Researcher: The target is a Bacillota protein containing an RNA polymerase sigma factor 70 region 4 type 2 domain. Its site spans helices and loops, mixing hydrophobic and charged residues, and the binder is a 66-residue minibinder.

Target: MSVLIIIFFGEMSDDEKDLIDRVFSKMNIKMYNISLNMLRNKFDAEEAVAQTFLKIIDNIEKISALPCPRIEPYCVIILKNETMNIIRERKKIIHVEDVDYFGHIEGDYDIEEEYLETVNKEQLLSCINRLSDDEKFFVHLRFVNEMKFKDISELLGITEETAKKRSQRILKKIRLYYKEGEKSGQYG

Starting binder: MSSSDDEALAAILSGMSLEDAQLVIAIIAILQMDEDDDDDDDDDEDERLKRPMKKAKKIVDYLYNN

Co-folded model of the target and the binder:
Amino acid sequence: MSVLIIIFFGEMSDDEKDLIDRVFSKMNIKMYNISLNMLRNKFDAEEAVAQTFLKIIDNIEKISALPCPRIEPYCVIILKNETMNIIRERKKIIHVEDVDYFGHIEGDYDIEEEYLETVNKEQLLSCINRLSDDEKFFVHLRFVNEMKFKDISELLGITEETAKKRSQRILKKIRLYYKEGEKSGQYG
Amino acid sequence: MSSSDDEALAAILSGMSLEDAQLVIAIIAILQMDEDDDDDDDDDEDERLKRPMKKAKKIVDYLYNN
């Protein structure tokens, strides 16, 4: 990754190189950690960050024209898109045979078994399919990456109040979409 | 700890992509929450959501890399 970035820097203006270097220095580790928590694989996370910087370089004229506070949030949008592309390219499917491996993994669930027996798999998938990529990314940041609203707000370039309201709206959407899937699943 | 919990979760996740599985686990945790708590959501109250993710995250890590 580092060698590839250095090669591309050699073809840019000094101002463009400085901008790329500042974004890399400030955001490289944060981008990697976000992608790692979504992809659960070090090589895929490294690829997501590398692809993100290739897109930043490819769009450097547009990015350099943004107001300074908008540069990092725009780069996060690129990271989201590249990370989601990689997730979808993997297409790894979970198999029921893997349940024996669950028993080898230490830890407790705080999801009640009675509740797990009542949730409907098709309703869950229907709910996911109705969420936008931006909403899915927010769920990843908040619930999978376990980021606080302060950190999400800084990452996305929004106010902490806006991040909280967005979370509340997404939670209400999830509950609504799940309930509506119940109606759709009642064919008999 | 129960093998029946593992079987119930496996039945839900089986056949899902890795992307969908991670989101489903988060959604189940959200659906288990009280709806009144949605309006009071802040950083001090996110502990309720972390527990379903602990073992589930380890399971997803294992399945992705094996």

Modeller: All structures and binding effects here are computed, not measured, and may be mistaken.

Researcher: Does D46Q's loss of charge help? That is, does D46->Q + Y62->V in the binder improve binding, or is it a liability?

Modeller: Neither; it's predicted to be neutral. Position 46 trades a salt bridge with target R142 for a hydrogen bond to target E146's backbone, and the smaller valine loses target Y101. Binder D42 now pairs with R142, which may compensate.

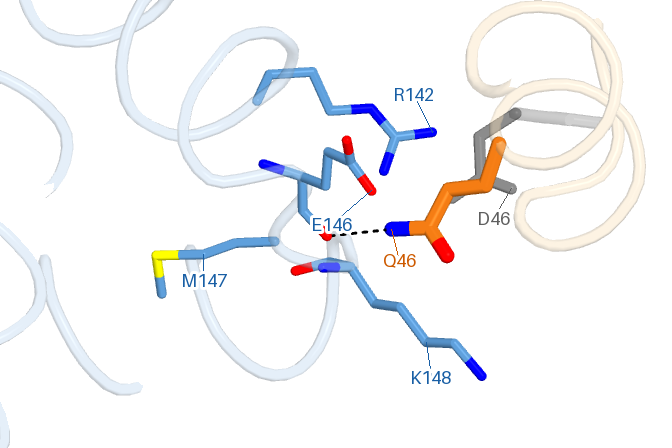
D46->Q near target R142, E146 and K148, with the old side chain gray, the new orange and target residues blue. In every panel, a dashed line is a polar contact in that particular model; the text follows the consensus of the predictions, so the two can differ.

Researcher: Is E7->G + A26->V + D39->K likely to strengthen binding?

Modeller: No, it's probably neutral by prediction. Valine sits more fully against target F143, while positions 7 and 39 have little target contact before or after.

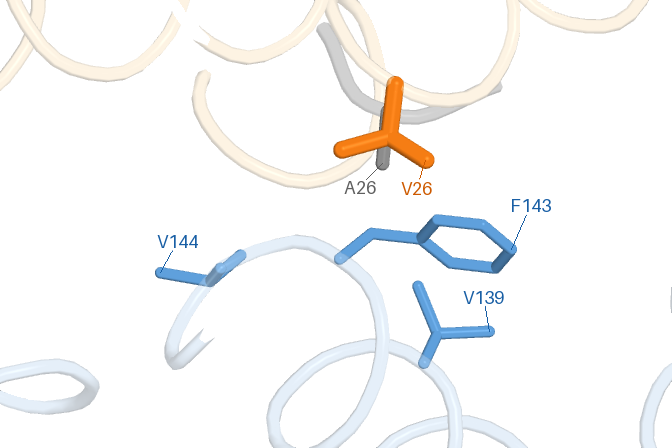
A26->V near target V139, F143 and V144.

Researcher: Does L31->I + I59->N compromise recognition of the target?

Modeller: Yes, predicted recognition is compromised. Position 31 keeps target Y178 but loses Y115 and R175, polar asparagine leaves target F102 and Y109, and the binder shifts. Lost packing at either position could be responsible.

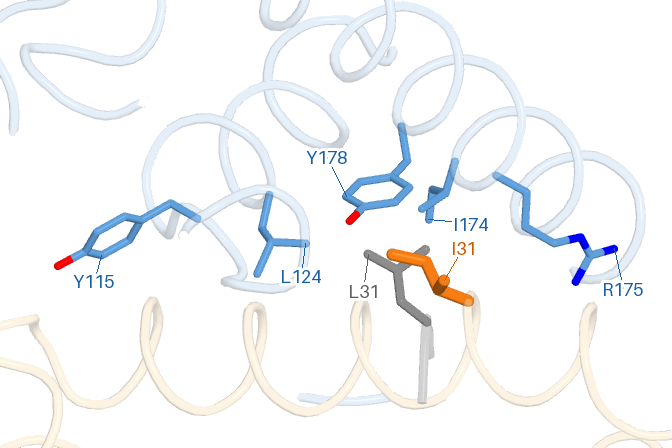
L31->I near target Y115, R175 and Y178.

Researcher: Does L13->Q + M16->R + A56->T help binding, or is it a liability?

Modeller: It's a large predicted liability. Binder M16 starts against target K121 and L125, and arginine might be repelled by that lysine. The mutant cannot be placed reliably, though, so the cause is uncertain.

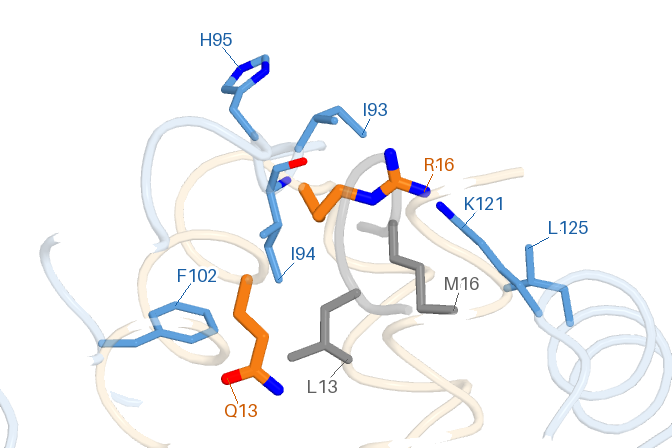
M16->R + L13->Q overlaid on the earlier pose, near target I94, K121 and L125.

Researcher: Is S4->N + D42->Q likely to strengthen binding?

Modeller: No, expected binding is about the same. Position 4 loses its hydrogen bond to target E113, and position 42 loses only glancing contacts, suggesting neither contributes much in this design.

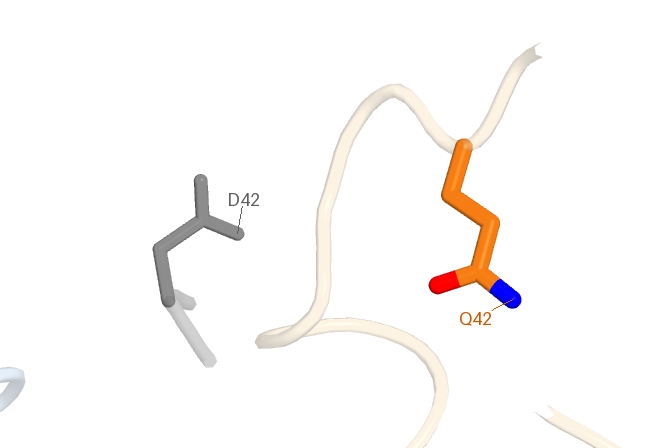
D42->Q, with the old binder overlaid on the new pose.

Researcher: Does D36->E + D43->E + E45->I compromise recognition?

Modeller: No, predicted recognition improves, and this becomes the best design so far. Position 36 still has no steady contact, position 43 eases away from target K148, and isoleucine grazes target R142 and F143. The gain may be indirect: binder D42 now hydrogen-bonds to target F149's backbone, and binder D46 adds a salt bridge with K148.

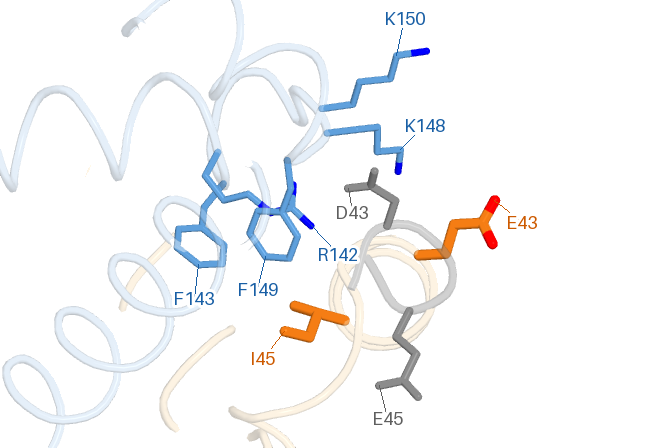
D43->E + E45->I near target R142, F143 and K148.

Researcher: On that new background, does A11->P + L13->I + K50->M improve binding or hurt it?

Modeller: It's predicted to hurt. Isoleucine settles against target I94 and methionine reaches target R142, F143 and E146, but binder I12 loses its backbone hydrogen bond to target K121. Proline may distort the first helix.

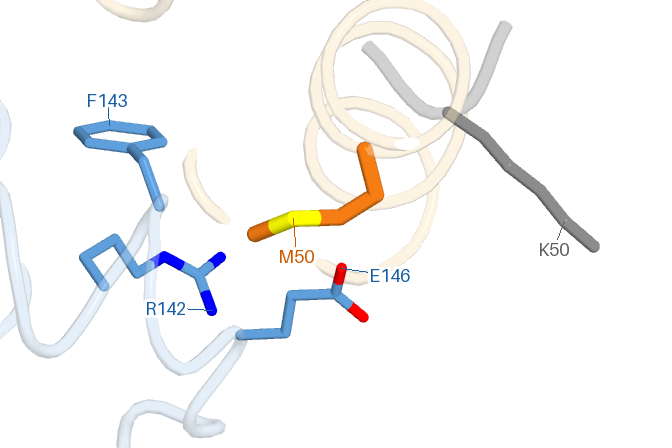
K50->M near target R142, F143 and E146.

Researcher: Is L23->Y + I28->T + D46->E likely to strengthen binding?

Modeller: No, it's expected to weaken it. In the second helix, tyrosine loses target H140, and threonine exchanges target Y115, L116 and L124 for V119. Glutamate pairs with target K148 but loses R142. Small, polar threonine may suit that hydrophobic patch poorly, though its effect isn't isolated.

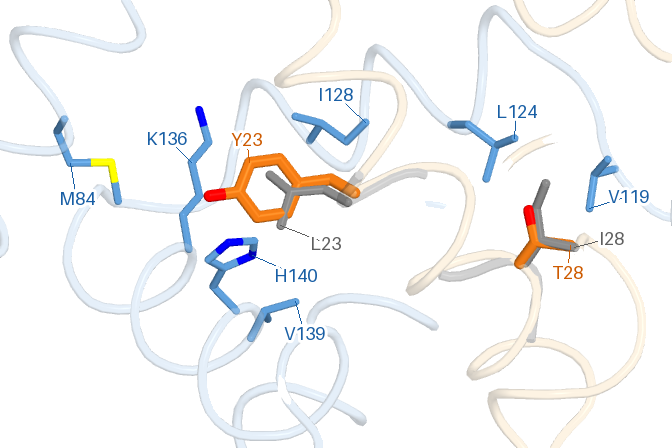
L23->Y + I28->T near target V119, L124, I128 and H140.

Researcher: Does I30->M + D42->Q + P52->H compromise recognition?

Modeller: Yes, modelled recognition suffers, although histidine rests against target I111. Methionine keeps the hydrophobic contacts at position 30, but the backbone hydrogen bond to target R175 disappears. Position 42 loses its hydrogen bonds to target R142 and F149, so D42->Q may cost more here than in the starting design.

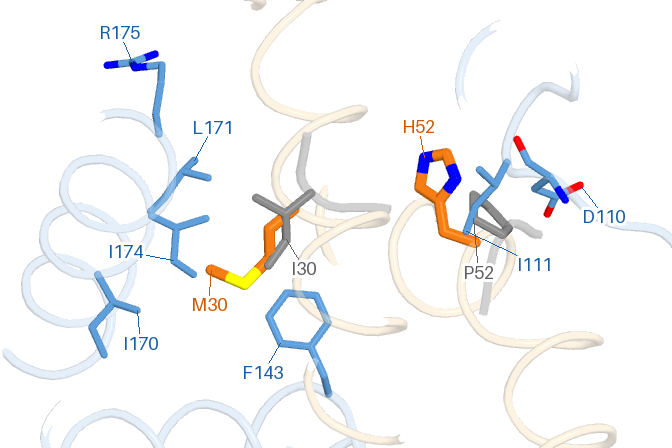
I30->M + P52->H near target I111, F143, L171 and R175.

Researcher: Is D20->V + K58->V an improvement or a liability?

Modeller: A predicted liability. Position 20 draws back from target L125 and I128. Position 58 gains target Y109 and I111 but loses its hydrogen bond to target E106's backbone. The binder shifts and sheds first-helix contacts, so the added hydrophobic surface may simply fit less well.

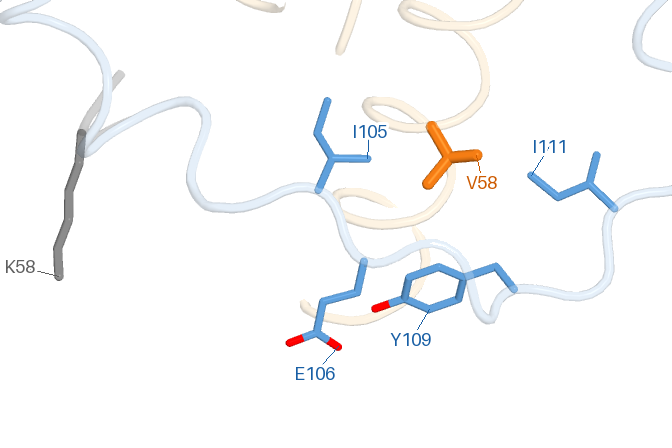
K58->V near target I105, E106, Y109 and I111, with the old binder overlaid on the new pose.

Researcher: Is D40->N + D46->N + Y62->N likely to strengthen binding?

Modeller: No, predicted binding weakens. Position 46 exchanges salt bridges with target R142 and K148 for a hydrogen bond to R142. Position 40 stays peripheral, and position 62 keeps target Y101. Removing negative charge beside a basic patch may matter, though hydrogen bonds also vanish elsewhere and the earlier mutant containing D46->Q is neutral.

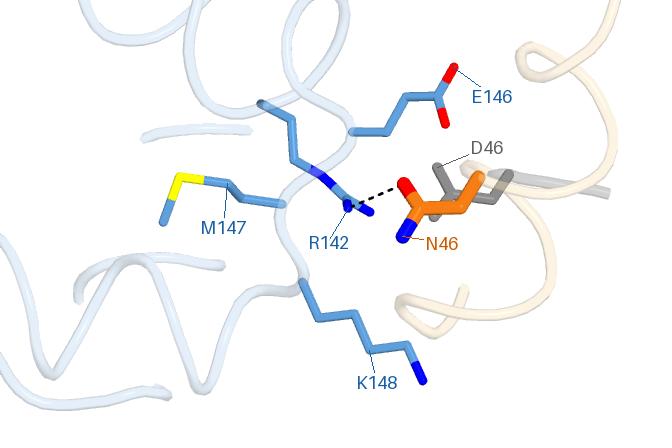
D46->N near target R142, E146 and K148.

Researcher: Does M53->F + Y62->L compromise recognition?

Modeller: Yes, according to the prediction. Phenylalanine gains contact with target F143 and V144, while position 62 moves from target Y101 to I105. Binder K57 also approaches the like-charged target R40, but the contacts offer no clear explanation.

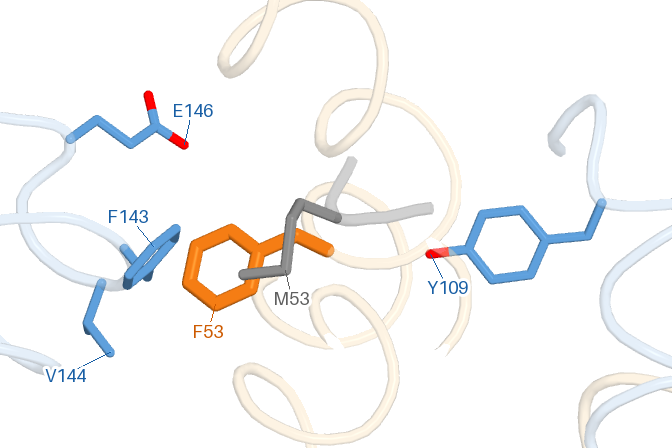
M53->F near target F143 and V144.

Researcher: Does L23->Y + M53->N improve binding, or is it a liability?

Modeller: It's a major liability in the model. Tyrosine loses target V139, asparagine only skims target F143, V144 and E146, and the binder shifts. Both mutants containing L23->Y fare worse, hinting that tyrosine is too bulky there, although it never appears alone.

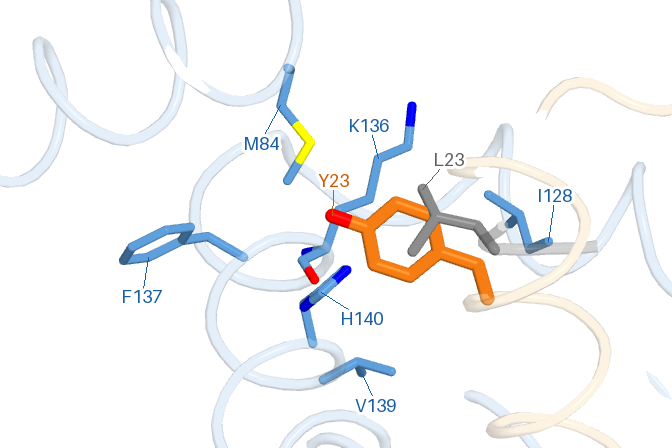
L23->Y near target I128, K136, V139 and H140.

Researcher: Is M16->W + V24->L likely to strengthen binding?

Modeller: No, it's expected to be neutral. Leucine keeps target L124 and I128, while the binder shifts and position 16 leaves target I94, K121 and L125 for target K62 and Y74. The new contacts may offset those lost.

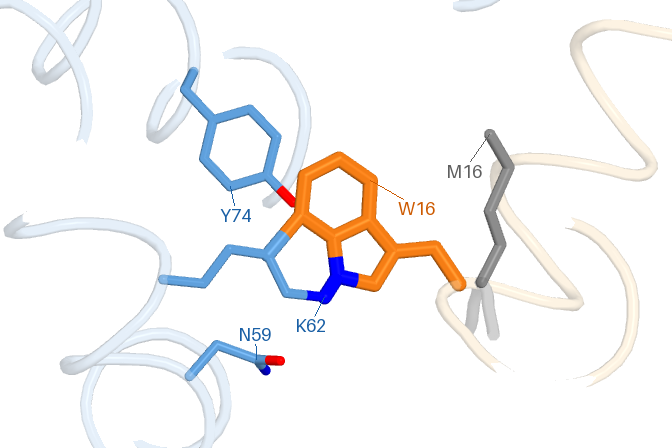
M16->W near target K62 and Y74, with the old binder overlaid on the new pose.

Researcher: Does A26->E + D46->E + K54->A compromise recognition?

Modeller: Yes, predicted recognition is badly compromised. Position 26 now presses a carboxylate against hydrophobic target F143 and V144, plausibly a costly place for a charge, whereas the mutant with valine there is neutral. Position 46 keeps target R142 but loses K148, and position 54 has no steady contact either way.

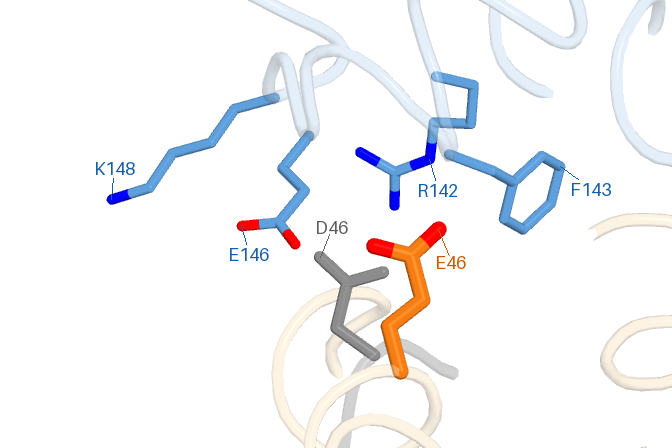
D46->E near target R142, F143 and K148.

Researcher: Does K55->R + A56->G improve binding, or is it a liability?

Modeller: It improves predicted binding and becomes the best design so far. Position 55 loses its hydrogen bond to target F102's backbone and its contacts with target I105 and Y109, while position 56 remains without a steady partner. The contacts don't explain the gain.

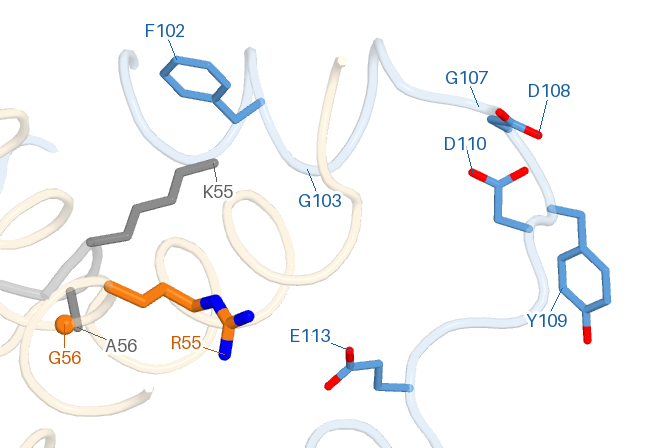
K55->R + A56->G near target F102, G107 and Y109.

Researcher: Which design is best overall?

Modeller: The one carrying the substitutions D36->E + D43->E + E45->I + K55->R + A56->G. It is predicted to bind far better than the start, with a confidently modelled interface.

Final binder: MSSSDDEALAAILSGMSLEDAQLVIAIIAILQMDEEDDDDDDEDIDERLKRPMKRGKKIVDYLYNN

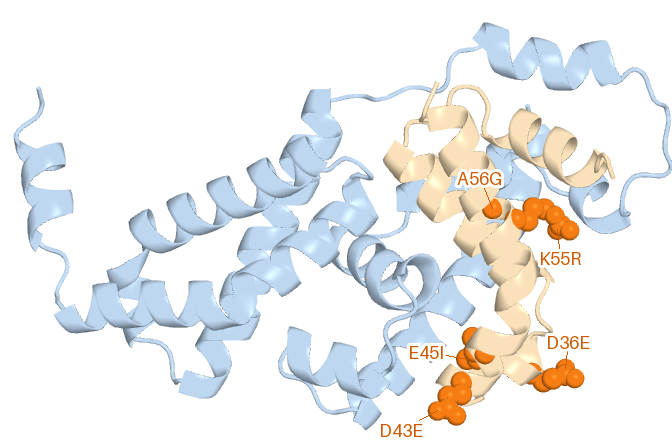
The final complex, with the target pale blue, the binder pale orange and side chains that differ from the start as orange spheres.

Researcher: What does this target want from a binder?

Modeller: The predictions favor an aliphatic face on the second helix. Binder L23, V24, I27 and I28 cover the patch around target L124, I128 and V139, while binder I30 and L31 meet target F143, L171, I174 and Y178. Nearby, binder M16 and L18 pair backbone to backbone with target I94 and K92.

Around that core, they favor acids facing basic residues: binder D38 with target R175, binder D46 with target R142 and K148, and binder D61 with target R40. Binder D42 adds a hydrogen bond to target F149's backbone.

Because the substitutions come in groups, what to avoid is an inference: tyrosine at binder position 23, a negative charge at 26, a small polar residue at 28, proline in the first helix, and replacing D46 once it bridges target R142 and K148. Extra hydrophobic contact is no guarantee of improvement, and the predicted gains come from changes outside the core that leave its side chains in place.